Mutating a nanobody against a Pseudoalteromonas GRAM domain protein

The target is a GRAM domain-containing protein from Pseudoalteromonas, possibly just one domain of it: MTAPLTSHATIQIGAMRSDGQLSLNEQGLSFKPASKSLSLGVLKIALSEVSQVELCLAKGAGFMPISEQAMRVTLNTGKQYEFVLAEQESWVIAINNLLN

The starting nanobody, numbered sequentially along its chain: EVQLVESGGGLVQPGGSLRLSCTASGMISSSNVMGWYRQAPGNQRELAATISRRGFTIYADSVKGRFTISRDKNTVYLQMNSLKPEDTAVYYCHLYELRYNGPGSQYWGQGTQVTVSS

The predicted pose of the binder on its target:
Amino acid sequence: MTAPLTSHATIQIGAMRSDGQLSLNEQGLSFKPASKSLSLGVLKIALSEVSQVELCLAKGAGFMPISEQAMRVTLNTGKQYEFVLAEQESWVIAINNLLN
Amino acid sequence: EVQLVESGGGLVQPGGSLRLSCTASGMISSSNVMGWYRQAPGNQRELAATISRRGFTIYADSVKGRFTISRDKNTVYLQMNSLKPEDTAVYYCHLYELRYNGPGSQYWGQGTQVTVSS
Repeated sequence: MTAPLTSHATIQIGAMRSDGQLSLNEQGLSFKPASKSLSLGVLKIALSEVSQVELCLAKGAGFMPISEQAMRVTLNTGKQYEFVLAEQESWVIAINNLLN
Repeated sequence: EVQLVESGGGLVQPGGSLRLSCTASGMISSSNVMGWYRQAPGNQRELAATISRRGFTIYADSVKGRFTISRDKNTVYLQMNSLKPEDTAVYYCHLYELRYNGPGSQYWGQGTQVTVSS
């Protein structure tokens, strides 16, 4: 079994961005927003809900978006979450190891 | 085409040490993670350790504190200390080459046998 991972991350859902803490364990991903004003709440994604995890270039905000390296999680429903965090390559691999 | 060449396996007594090495050759993208997986007879292949290009490491709980993964460019090392009989397995070097907006590519070495027995 792999030890749990945690990292500061920025979640992107369409145009919405929120800083927070991303955690991974054998049950799945958990994102805890840093700001209480967001409607997001604590986001929990079970590994069984995940169809794909990949490296992506997340779009920046504003008139001239700036692409950032990120991790994209695609659910079985087709819904996608993008996380900007340190060492996203290692996170993609860690999640894929748990999905197998 | 990427190729992985492993070395360093062998027979060792409990409590002993071994150091594995693996060199990846070929065209390798800058977005990659290298690591070691192991497979004991009758078991599925499992992660032992990974390391990113910047040195971020992940260890399986079963080896944490005893194994140390390190990396110099496209060569990865696994220092295995305090070896136990349950560490007996074929150890495979692994390279995960990630791509943006698409699936990555995985490459495996041929494996090197590690046997821990008195």

All structures and binding effects here are computed, not measured.

Round 1 pairs F56I with Y96S. The nanobody's Phe56, in CDR2, rests against the target's Glu87 and Ser90, while its Tyr96, in CDR3, lies on target Ile93 and hydrogen bonds to Asn96. Computed binding goes down sharply, and no reliable complex emerges. Losing two aromatic rings probably strips away too much contact surface, though either mutation could be responsible.

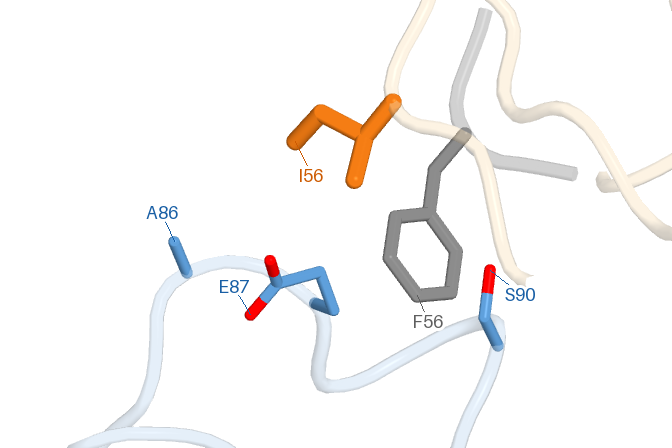
F56I near Glu87 and Ser90, with the old side chain in gray, the new one in orange and target residues in blue. Only one of the repeated predictions is pictured each time, with dashes for its possible hydrogen bonds; the description keeps to bonds found in a majority of the models.

Round 2 tries R99Y and N101G in CDR3. Arg99 only grazes the target's Leu55, whereas Asn101 pairs backbone to backbone with that strand residue and hydrogen bonds to target Arg72. Computed binding goes down, with the nanobody's placement uncertain. Glycine has no side chain to offer Arg72 and may loosen the loop, but the tyrosine could also contribute.

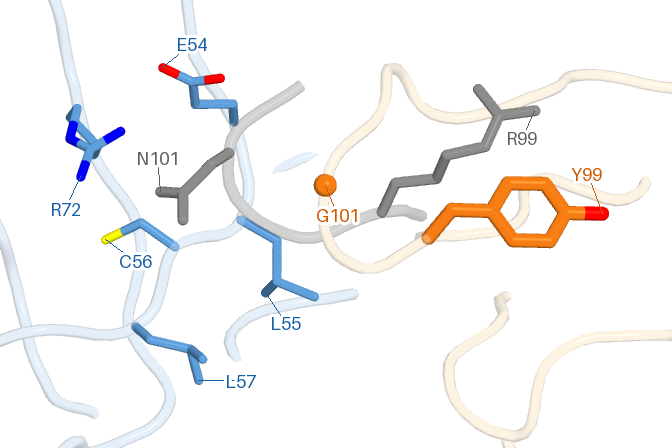
R99Y and N101G overlaid on the parent's pose, near target Leu55, Cys56 and Arg72.

Round 3 brings L98F and Y100F, also in CDR3. Leu98 sits between the target's strand residue Leu55 and helix residues Glu89 and Val92. Tyr100 covers target Leu55, Cys56, Leu57 and Gln69, hydrogen bonding to the last. Computed binding goes up, and this becomes the parent sequence. Phe98 keeps the leucine's partners and also reaches Ile93, while Phe100 retains the packing without the hydrogen bond. Elsewhere, the nanobody's Asp61 gains contact with target Thr2. Fuller coverage of a hydrophobic patch is a plausible explanation, but this round cannot divide the credit.

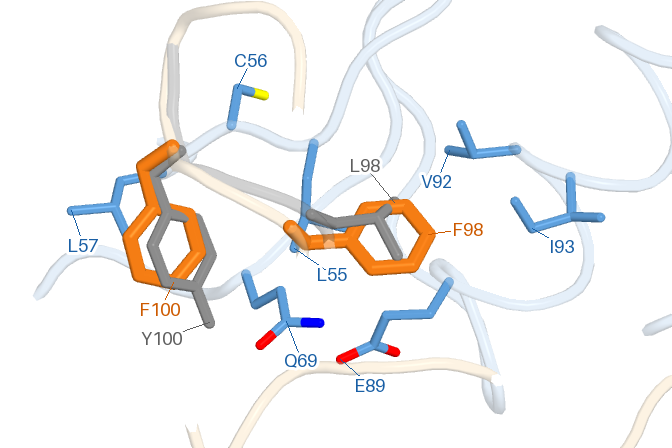
L98F and Y100F among target Leu55, Leu57, Gln69, Val92 and Ile93.

Round 4, F98K, replaces the ring that now touches target Leu55, Glu89, Val92 and Ile93. The result is a steep drop in computed binding, with no dependable pose. Although Glu89 offers an opposite charge, the other neighbors are hydrophobic and likely make poor company for lysine.

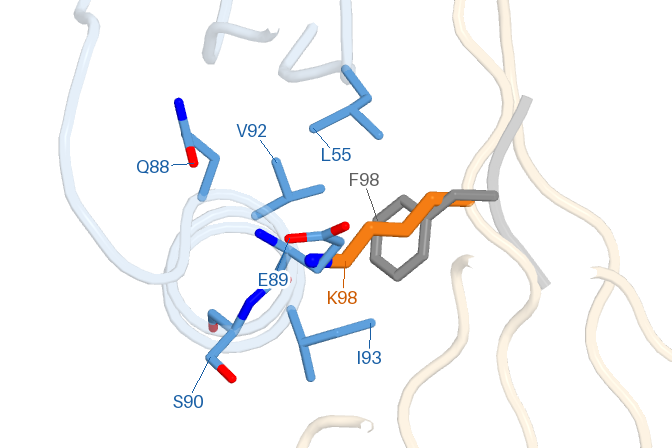
F98K overlaid on the parent's pose, near target Leu55, Glu89, Val92 and Ile93.

Round 5 changes CDR2 with R54Y and I58R. Arg54 forms a salt bridge with the target's Glu87, and Ile58 nestles against target Thr2, Leu5 and Ser90. Computed binding falls a long way, and the model cannot settle on a complex. A long, charged arginine may fit badly beside Leu5, or tyrosine may be too bulky near Glu87.

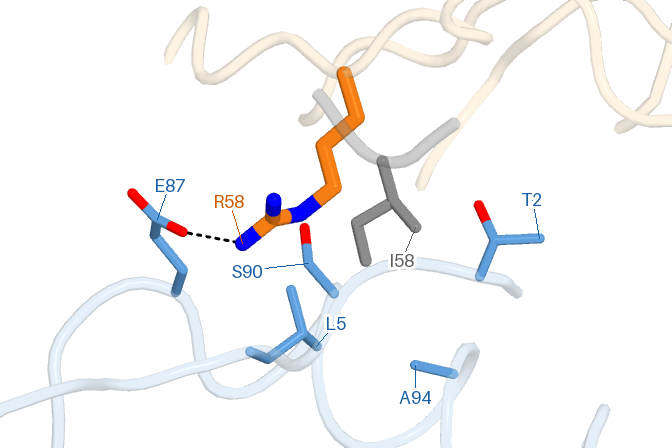
I58R with target Thr2, Leu5 and Ser90.

Round 6 makes R54S alone, again changing the arginine that pairs with target Glu87. Computed binding rises, so Ser54 joins the parent sequence. The serine hydrogen bonds to Glu87, and over in CDR3, Asn101 picks up contact with target Cys56. The salt bridge appears dispensable. Perhaps a short polar side chain serves the same glutamate without the cost of holding a flexible arginine still.

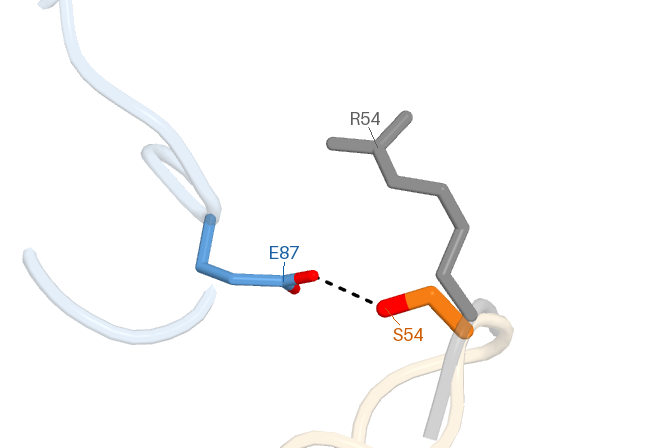
R54S beside target Glu87.

Round 7 repeats R99Y and N101G on the updated parent. Arg99 still just brushes the target's Leu55, while Asn101 engages target Leu55, Cys56 and Arg72. Computed binding goes down heavily. Tyr99 is as peripheral as the arginine was, and Gly101 loses the backbone pairing, the packing and the Arg72 bond. The nanobody's Gly102 also lets go of target Glu54, and a new contact between framework Leu47 and target Asn97 does not compensate. The pattern suggests that Asn101 holds the loop against the strand, although N101G is not tested alone.

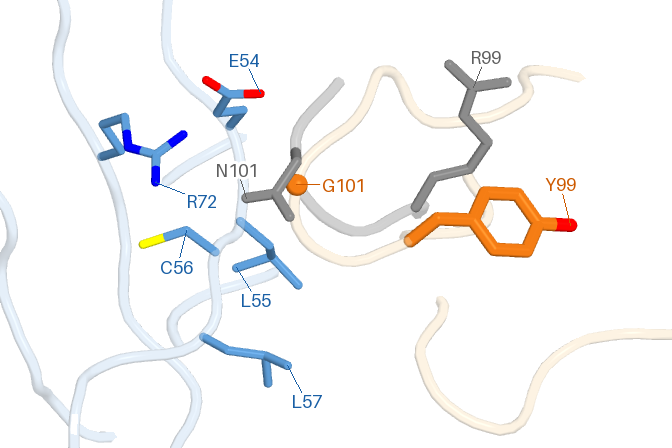
R99Y and N101G alongside target Glu54, Leu55, Cys56 and Arg72.

Round 8 is Y59V, at a CDR2 tyrosine that skims the target's Thr2 and Ala3. Computed binding stays about level, and the parent sequence is kept. Val59 makes only faint contact with Thr2, consistent with a side chain that contributes little to the interface.

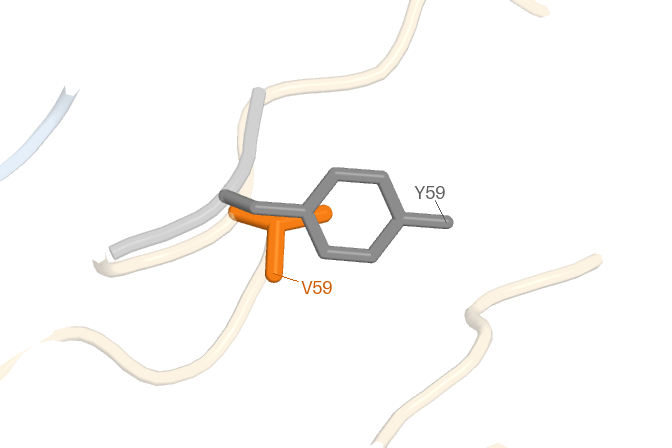
Y59V, with no target residue close enough to be drawn.

Round 9 combines F98H and G102Y. Phe98 occupies the patch around target Leu55, Val92 and Ile93, and Gly102 uses its backbone to hydrogen bond to target Glu54. There is a large fall in computed binding, and no trustworthy pose. Histidine may be too polar for the patch, and tyrosine may disturb a loop shape that glycine allows.

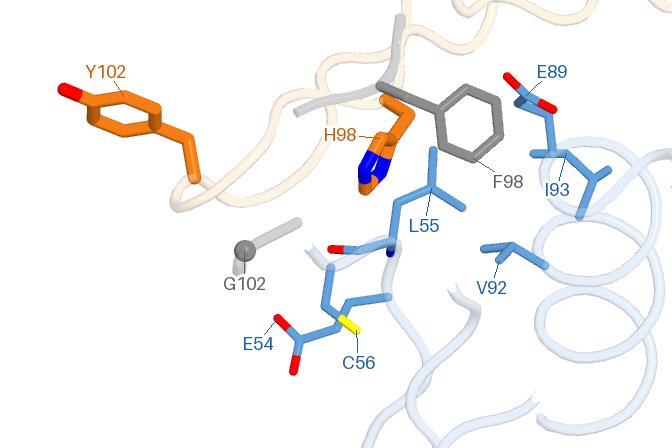
F98H and G102Y overlaid on the parent's pose, near target Glu54, Leu55, Val92 and Ile93.

In round 10, F98M puts a flexible, nonpolar chain in place of the ring spanning target Leu55, Glu89, Val92 and Ile93. Computed binding drops steeply. Met98 still touches Leu55 and Glu89 but misses Val92 and Ile93, and the nanobody's Asn101 loses its packing against target Cys56. Hydrophobicity alone seems insufficient: the side chain apparently needs a shape that reaches Val92, as both leucine and phenylalanine do.

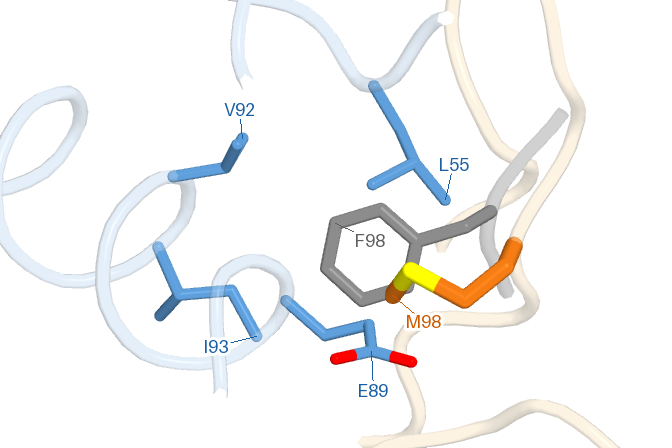
F98M with target Leu55, Glu89, Val92 and Ile93.

Round 11 tests F100R, where the phenylalanine lies across the target's Leu55, Cys56, Leu57 and Gln69. Down goes computed binding, by a wide margin, leaving no credible complex. This mostly nonpolar stretch of strand probably suits a flat ring better than a charged chain.

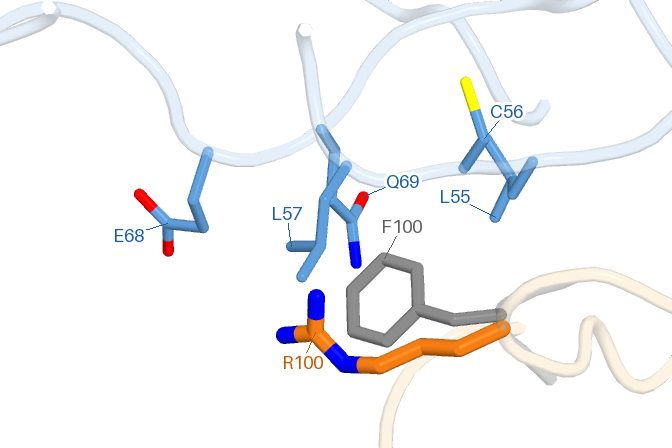
F100R near target Leu55, Cys56, Leu57 and Gln69.

Round 12 joins Y59I to F98M. Tyr59 is at the fringe by target Thr2 and Ala3, while Phe98 bridges the target's Leu55 and the helix bearing Val92 and Ile93. Computed binding ends up far lower. Ile59 remains marginal, and Met98 touches Leu55, Gln69 and Glu89 while again missing Val92 and Ile93. The nanobody's Asn101 loses Cys56 here too. Since F98M alone causes a large drop, it is the likely cause.

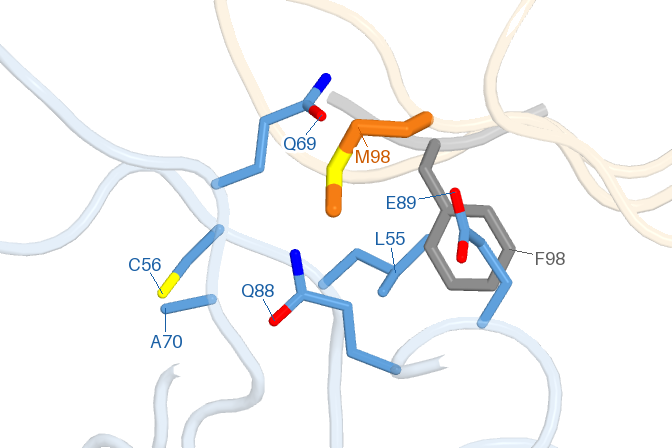
F98M near target Leu55, Gln69 and Glu89, with the parent nanobody overlaid on the new pose.

Round 13, F98W, enlarges the ring that contacts target Leu55, Glu89, Val92 and Ile93. Computed binding goes down a great deal, and the nanobody finds no convincing position. Tryptophan is aromatic and largely hydrophobic, so the likely trouble is its size in the space between strand and helix.

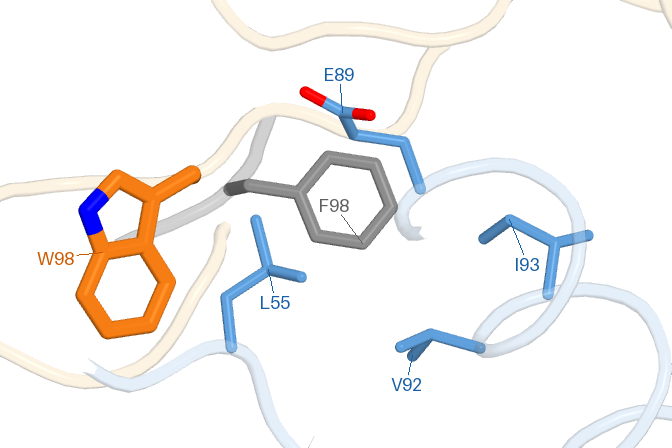
F98W overlaid on the parent's pose, among target Leu55, Glu89, Val92 and Ile93.

Round 14 makes F100Y, restoring the hydroxyl to the ring over target Leu55, Cys56, Leu57 and Gln69. Computed binding is essentially unchanged, and the parent keeps Phe100. The tyrosine packs against the same residues and recovers its hydrogen bond to Gln69, to no clear benefit. The ring seems to be what matters, which points to L98F as the main source of the gain in round 3.

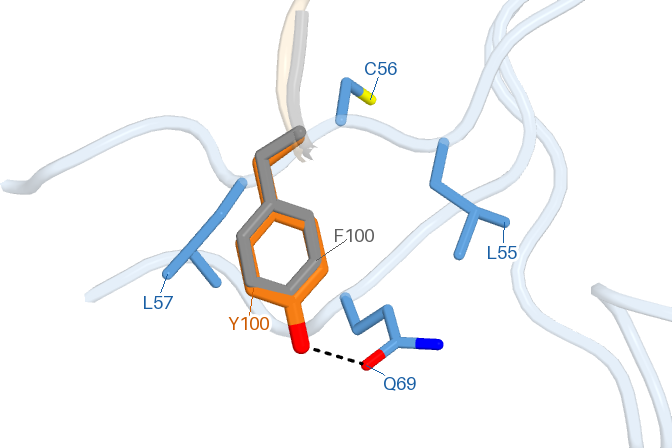
F100Y against target Leu55, Cys56, Leu57 and Gln69.

Round 15 introduces F56K and R99I. Phe56 leans on the target's Glu87 and Ser90, and Arg99 has only a glancing contact with target Leu55. Computed binding sinks far below the parent's, without a well-defined pose. Lysine may be no substitute for the ring's broad surface, even beside a glutamate, though isoleucine could also upset CDR3.

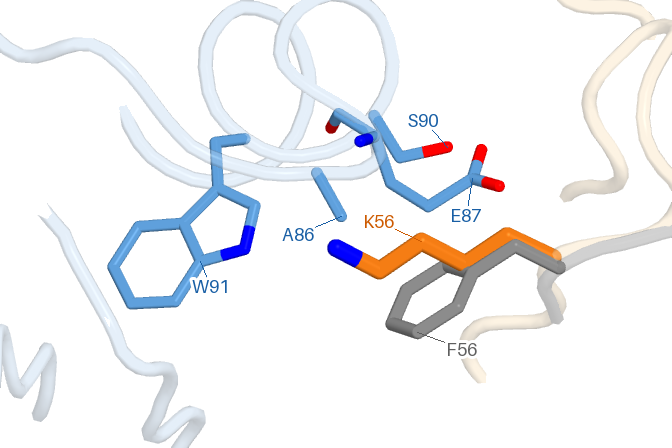
F56K overlaid on the parent's pose, near target Glu87, Ser90 and Trp91.

Round 16 makes F56Y and I58V. Phe56 covers target Glu87 and Ser90, while Ile58 reaches target Thr2, Leu5 and Ser90. Computed binding goes down. Tyr56 keeps the phenylalanine's partners, but the shorter Val58 retains only Leu5. The nanobody gains a backbone hydrogen bond from Tyr59 and packing from Asp61, both with target Ala3, yet these are not enough. Thinner packing at position 58 may explain the loss, though the added hydroxyl cannot be ruled out.

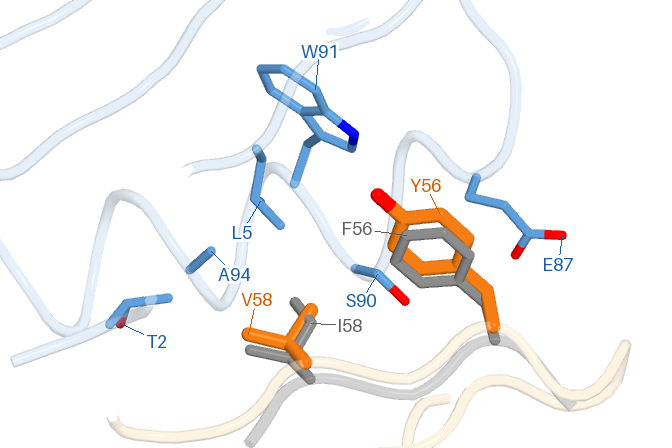
F56Y and I58V with target Thr2, Leu5, Glu87 and Ser90.

Round 17 moves to CDR1 with V33L. Val33 sits against the target helix at Glu89 and Ile93. Computed binding takes a large step down, and the predicted arrangement is unreliable. Leucine is only slightly larger, which suggests a tight spot that suits valine's compact, branched shape.

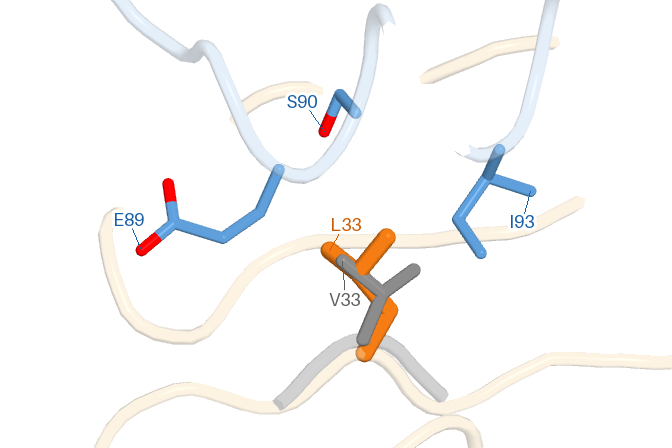
V33L overlaid on the parent's pose, beside target Glu89, Ser90 and Ile93.

Round 18 is Y96L, at the CDR3 tyrosine resting on the target's Ile93. Computed binding declines sharply. The nanobody adopts a different pose, with Leu96 against target Leu5 and Ala94. The tyrosine ring probably helps seat the nanobody on the helix in a way that leucine cannot.

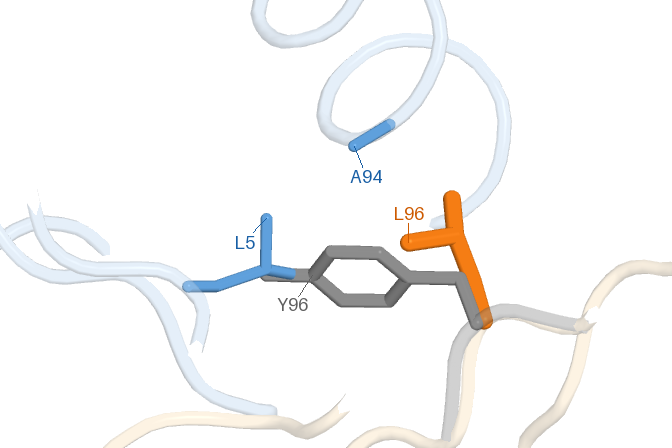
Y96L near target Leu5 and Ala94, with the parent nanobody overlaid on the new pose.

Round 19 combines V33K and G102N. Val33 contacts target Glu89 and Ile93, and the backbone of Gly102 bonds to target Glu54. Computed binding goes down substantially, with no believable complex. Lysine may crowd the helix, as leucine seems to, and the effect of asparagine cannot be separated from that.

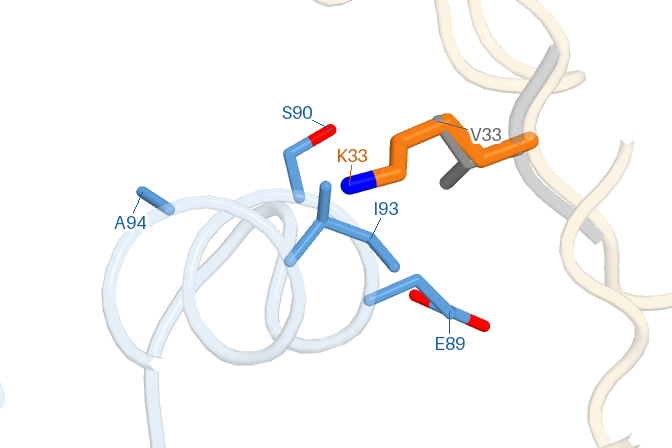
V33K overlaid on the parent's pose, near target Glu89, Ser90 and Ile93.

The best design is the parent sequence from round 6, carrying R54S, L98F and Y100F. Its computed binding is far above that of the starting nanobody, and its interface is predicted with moderate confidence.

Its sequence: EVQLVESGGGLVQPGGSLRLSCTASGMISSSNVMGWYRQAPGNQRELAATISRSGFTIYADSVKGRFTISRDKNTVYLQMNSLKPEDTAVYYCHLYEFRFNGPGSQYWGQGTQVTVSS

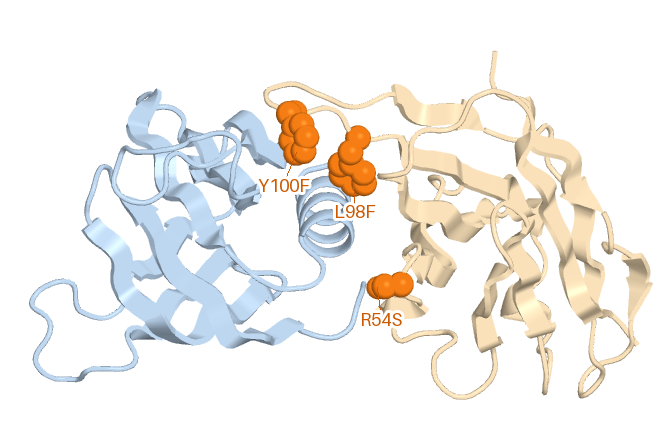
The final complex, with the target in pale blue, the nanobody in pale orange and the side chains that differ from the start as orange spheres.

The predictions favor a binder that fits closely across the target's strand at Glu54 to Leu57 and its helix at Glu89 to Asn97. Nanobody position 98 bridges the two and does best with phenylalanine. Leucine is workable there, while methionine, tryptophan and lysine all lower computed binding sharply. Position 100 wants phenylalanine or tyrosine over the strand, rather than arginine. Asn101 and Gly102 supply backbone hydrogen bonds to that strand and look best left alone, although they are only changed alongside other mutations.

Along the helix, the predictions favor compact Val33 and aromatic Tyr96 against target Ile93, with Phe56 and Ile58 around target Ser90, though the evidence for the last two comes from paired mutations. Target Glu87 is well served by small hydrogen bonding side chains, the nanobody's Ser52 and Ser54. The model also shows Ser31 bonding to target Glu89, framework Tyr37 to target Asn97, and framework Asp61 to the target's N-terminus, all untested by mutation. Position 59 tolerates valine. The changes to avoid are extra bulk in tight spots, loss of the packing rings, and positive charges placed in packing positions just because a target glutamate is nearby.